Substitutions in a helical minibinder against a TNase-like domain-containing protein

The starting design was a 68-residue minibinder that laid its first helix across strands and loops of the target, a TNase-like domain-containing protein.

Target sequence: MPERVQAVAVRQVVDGDTLRLSDGRSVRLIGINAPEIGRKGRPSEPYAEAAKKRLQALVKASDGRVGLVPGVEPKDKYGRILAHIYGRTGNNLEAQLLSEGLGYQVAIAPNVQLSGCQQQAEQQARKARAGLWRQSPVTP

Starting design: SRIARMERRLRELEPQMFDAELELNSAIKALQRSDISARRAEREAHRRLSEAQSEYQSLLAEYERALQ

Binder Glu14, Met17, Phe18 and Glu21 faced the target's strands, while Leu22 and Asn25 spanned strands and loops. Binder Glu23, Leu24, Ile28, Lys29 and Gln32 met the loops. All structures and effects described here were predicted by a structural model and remain untested by experiment.

1. The first mutant carried Leu24Tyr, replacing a helix 1 leucine that rested on target Tyr78. Predicted affinity decreased, and the binder could not be placed reliably. The larger aromatic side chain may not have fitted beside the target's ring.

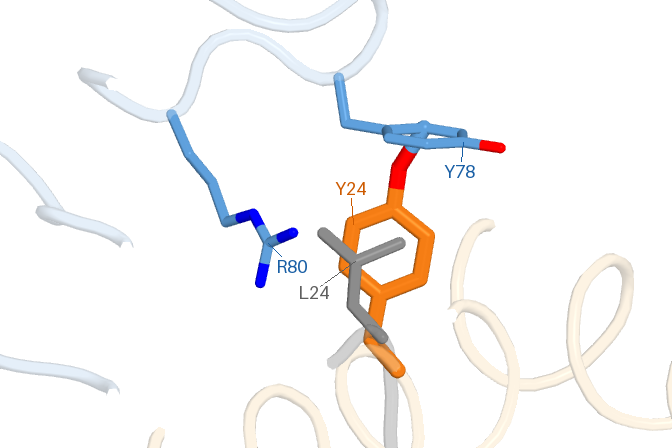
Leu24Tyr near target Tyr78 and Arg80, with the old side chain gray, the new one orange and target residues blue. Here and below, any dashes link polar atoms that lie close in one sampled model; the text follows the consensus of the predictions, so the two can differ.

2. Phe18Ser removed a helix 1 ring that lay against target Gln12 and Val14. The substitution was predicted to be helpful and was kept. The serine hydrogen-bonded to target Gln12 and Arg20, suggesting that this largely polar strand surface suited a small polar group.

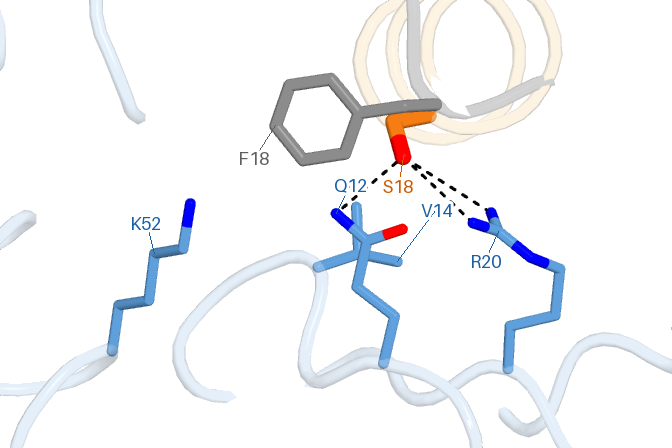
Phe18Ser with target Gln12, Val14 and Arg20.

3. Ile28Glu put an acid where a helix 1 isoleucine touched target Tyr78. It was expected to reduce affinity relative to the best design so far. No dependable binding position emerged, perhaps because a charged group was a poor replacement for nonpolar contact with the ring.

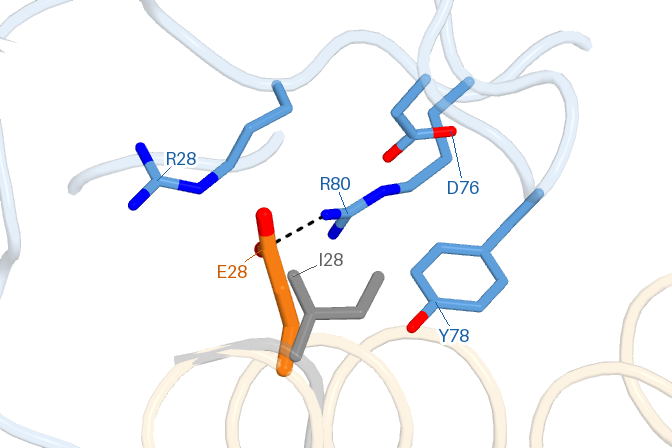
Ile28Glu with target Arg28, Asp76, Tyr78 and Arg80.

4. Glu42Asp shortened a helix 2 side chain that had no consistent contact with the target. It was predicted to be harmless but offered no gain, and was not kept. The aspartate likewise made no lasting contact, which probably explained the indifference.

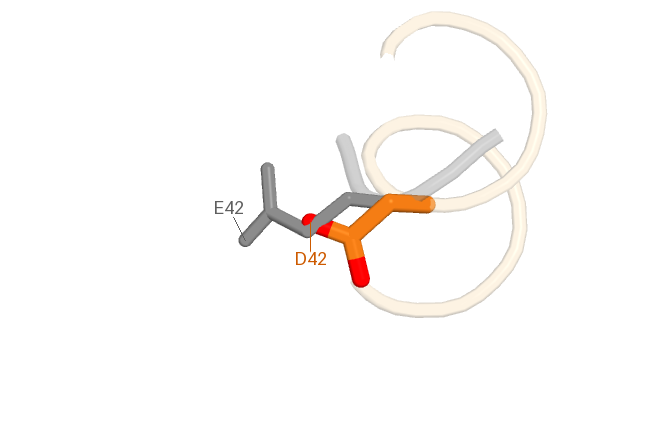
Glu42Asp, with no target residue near enough to show.

5. Ala52Leu enlarged another helix 2 residue that did not engage the target. Predicted affinity increased greatly, and this mutant became the best design so far. The leucine itself made no steady target contact, but binder Glu42 now lay against target Tyr78 and hydrogen-bonded to it, and the backbone of binder Glu14 bonded to target Arg20. Contacts from binder Ser18 to target Gln12 and from binder Gln32 to target Ile108 were lost. The leucine may have acted indirectly, by adjusting how the helices sat together.

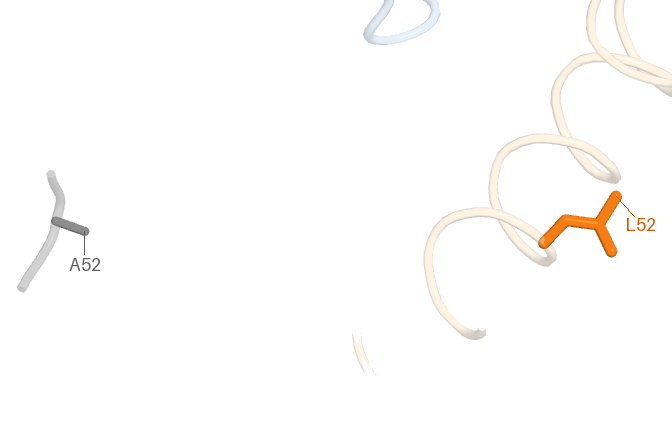
Ala52Leu, with the old binder overlaid on the new pose and no target residue close enough to draw.

6. Asp19Lys reversed the charge of a helix 1 residue that formed a salt bridge with target Arg39. It was predicted to destabilize the complex severely. The lysine found no partner, the binder shifted, and binder Glu21 and Leu22 lost their packing against target Ser26 and Arg39, respectively. Repulsion from the arginine was a likely cause.

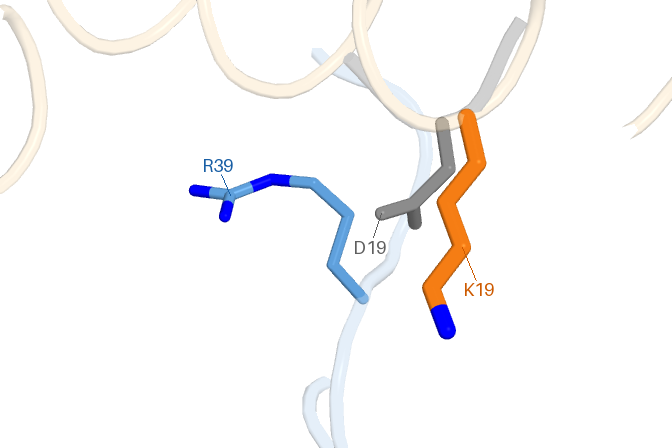
Asp19Lys with target Arg39.

7. Asp19Glu lengthened the same partner of target Arg39 while preserving its charge. This was expected to enhance affinity and was carried forward. The glutamate only grazed target Arg39 and Lys40, but binder Glu23 gained a salt bridge with that lysine. The benefit may have come from a better overall arrangement of acids beside this basic loop.

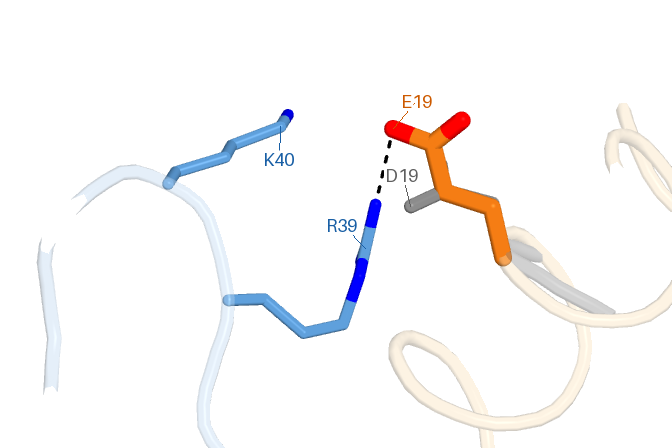
Asp19Glu with target Arg39 and Lys40.

8. Glu42Asp was tried again, now that the glutamate leaned on target Tyr78 and hydrogen-bonded to it. This time it was predicted to be very harmful. The aspartate kept both interactions, but binder Glu21 and Gln53 lost hydrogen bonds to target Ser26, and Gln53 also lost its bond to the backbone of target Gly24. Reaching the tyrosine with a shorter side chain may have pulled the binder out of position elsewhere.

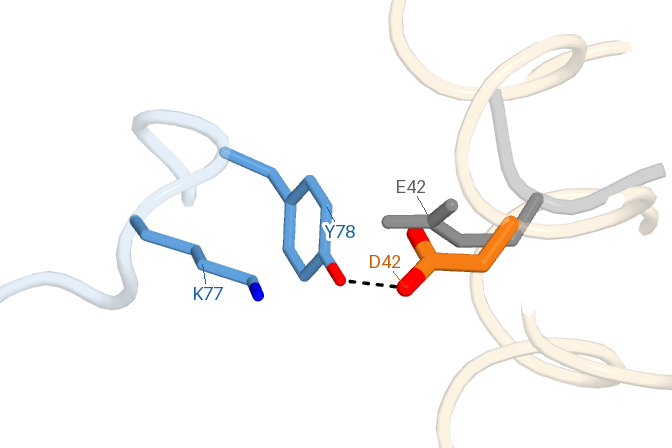
Glu42Asp with target Lys77 and Tyr78.

9. Ile28Glu was also repeated on the best design so far, where the isoleucine still touched target Tyr78. Predicted affinity decreased sharply. The glutamate retained that contact and formed a salt bridge with target Arg80, but lay close to target Asp76. Repulsion between the acids and the cost of partly burying a charge probably outweighed the new pairing.

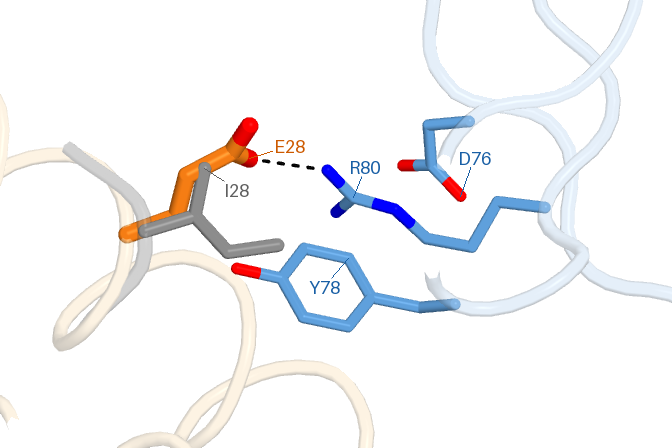
Ile28Glu with target Asp76, Tyr78 and Arg80.

10. Glu42Leu placed a purely nonpolar side chain where the glutamate hydrogen-bonded to target Tyr78. The substitution was predicted to destabilize the complex greatly, and the binder's placement became uncertain. Leucine's side chain cannot make that bond, so nonpolar contact alone was probably insufficient.

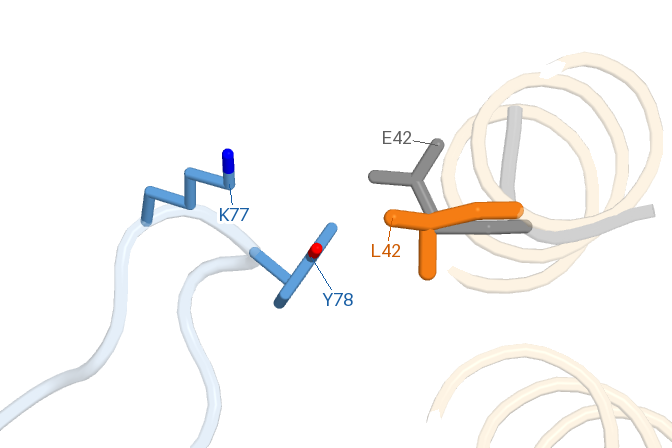
Glu42Leu overlaid on the earlier design's pose, with target Lys77 and Tyr78.

11. Glu42Ser exchanged the same partner of target Tyr78 for a small, neutral, polar residue. A large decrease in affinity was predicted. The serine touched the tyrosine without hydrogen-bonding to it, and the backbone bond from binder Glu14 to target Arg20 disappeared. In this setting, the position seemed to need both the reach and the hydrogen bonding of glutamate.

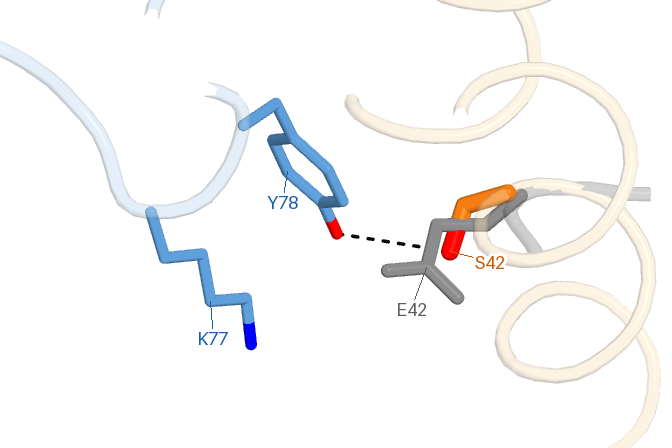
Glu42Ser with target Lys77 and Tyr78.

12. Lys29Trp replaced a helix 1 lysine that formed salt bridges with target Asp17 and Glu36. The lysine also touched target Asn33, bonded to the backbone of target Ala34 and sat near the like charge of target Arg28. The substitution was predicted to be very harmful. No reliable arrangement of the complex was found, plausibly because a bulky neutral ring could not satisfy this acidic site.

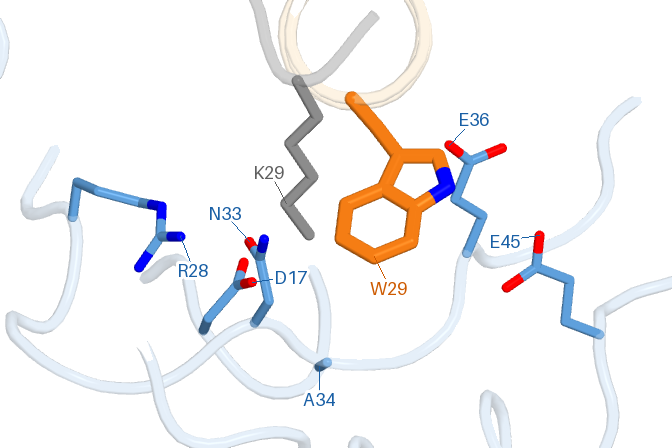
Lys29Trp with target Asp17, Arg28, Asn33, Ala34 and Glu36.

13. Lys29Arg preserved the positive charge that paired with target Asp17 and Glu36. It was expected to reduce affinity substantially. The arginine kept most of the lysine's contacts but not the bridge to target Glu36, and binder Asn25 lost its hydrogen bond to target Thr18. Lysine's compact charged tip apparently fitted between the acids better than arginine's broad, flat one.

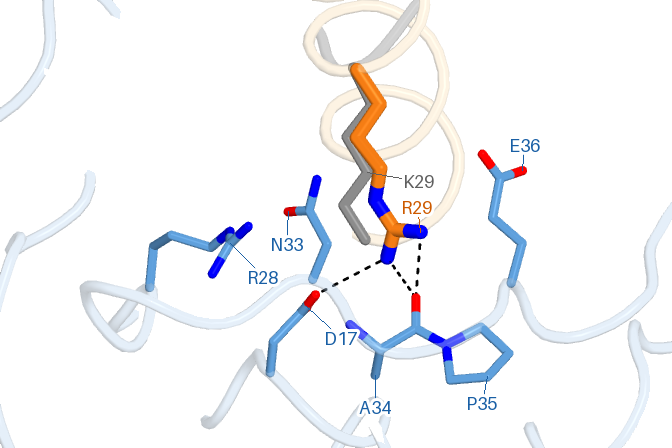
Lys29Arg with target Asp17, Arg28, Asn33, Ala34 and Glu36.

14. Tyr56Ala removed a helix 2 ring that lay over target Asp23 and Gly24. Predicted affinity decreased steeply. The alanine made no persistent contact, and binder Gln53 lost its hydrogen bonds to target Gly24 and Ser26, although binder Glu14 gained a salt bridge with target Arg20. The ring probably helped seat this part of helix 2.

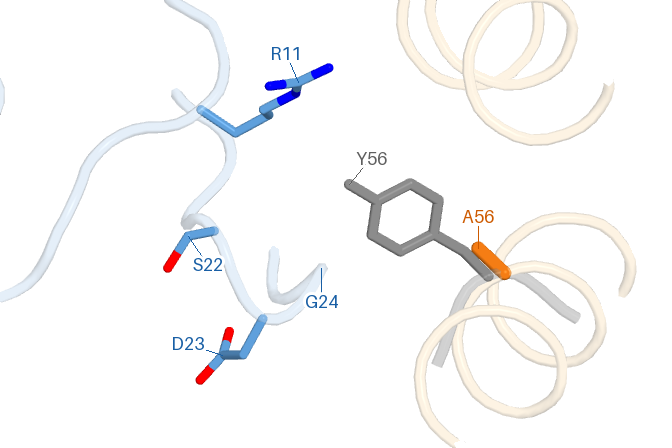
Tyr56Ala with target Arg11, Ser22, Asp23 and Gly24.

15. Met17Asn put a shorter, polar residue where a helix 1 methionine rested against target Arg20. The complex was predicted to be strongly destabilized. The asparagine scarcely reached that arginine, which also lost its backbone bond from binder Glu14 and its packing with binder Glu21. Despite contacts gained elsewhere, the result suggested that methionine's long nonpolar chain held the arginine in place for its other partners.

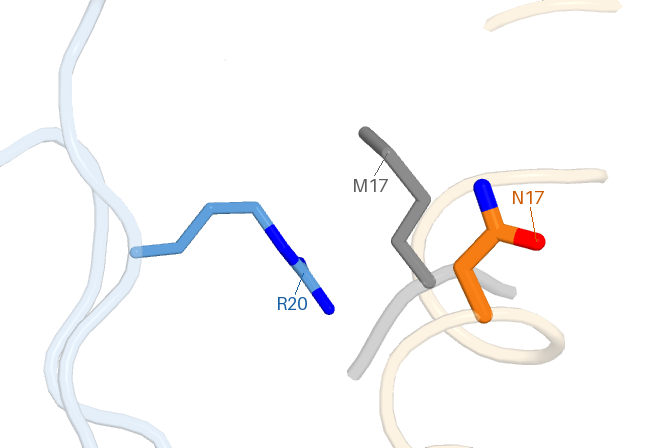
Met17Asn with target Arg20.

16. Leu24Ala trimmed the helix 1 leucine beside target Tyr78. This mutant was expected to have much lower affinity. The alanine no longer reached the ring, and other losses included the salt bridge from binder Lys29 to target Glu36. Together with Leu24Tyr, this pointed to a need for a medium-sized nonpolar side chain.

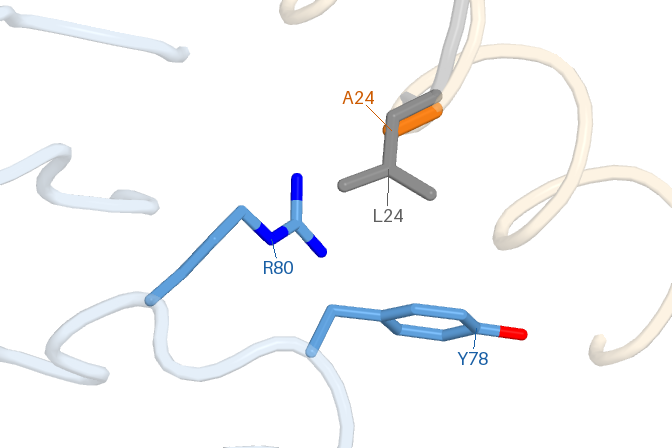
Leu24Ala with target Tyr78 and Arg80.

17. Glu14Asp shortened a helix 1 acid that paired with target Arg11 and bonded through its backbone to target Arg20. The substitution was predicted to stabilize the complex and was kept. The aspartate retained the backbone bond and formed salt bridges with both arginines, while binder Tyr56 gained hydrogen bonds to target Arg11 and the backbone of target Ser22. The shorter acid may have drawn these groups closer together.

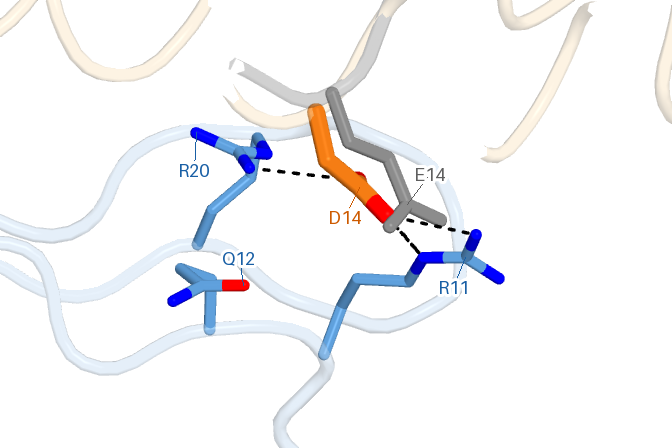
Glu14Asp with target Arg11, Gln12 and Arg20.

The best design overall combined Glu14Asp, Phe18Ser, Asp19Glu and Ala52Leu. Its predicted affinity was far higher than that of the starting design, and its interface was modelled with confidence.

Final design: SRIARMERRLRELDPQMSEAELELNSAIKALQRSDISARRAEREAHRRLSELQSEYQSLLAEYERALQ

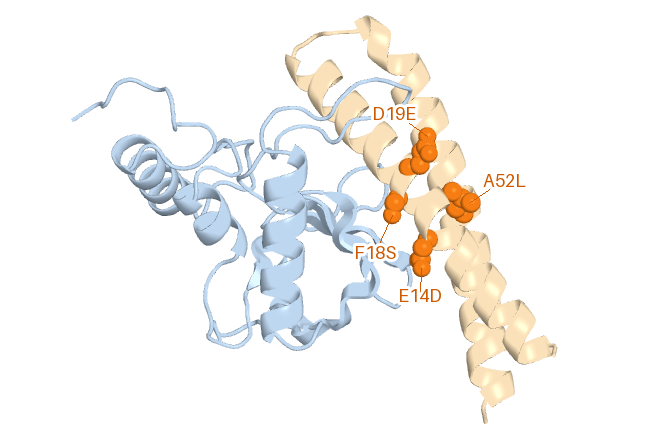
The final complex, with the target pale blue, the binder pale orange and the substituted side chains as orange spheres.

The predictions favored a binder that engaged this target with both helices. Around target Tyr78, they preferred aliphatic side chains at binder positions 24 and 28 and a glutamate at 42. Target Arg11 and Arg20 were best met by a short acid at 14, methionine at 17 and a small polar residue at 18, with a tyrosine at 56 covering the nearby turn. Acids at binder 19 and 23 suited the basic loop, and lysine at 29 suited target Asp17 and Glu36. Binder Asn25 made central hydrogen bonds, with Glu21 and Leu22 in contact nearby, but none of these was varied. Leucine at binder 52 was favored without steady contact of its own.

The predictions disfavored a positive charge at binder position 19, an acid at 28, and a much larger or smaller residue at 24. They also argued against shortening binder Met17 or Tyr56, and against even conservative replacement of binder Lys29, or of Glu42 once it had engaged the target.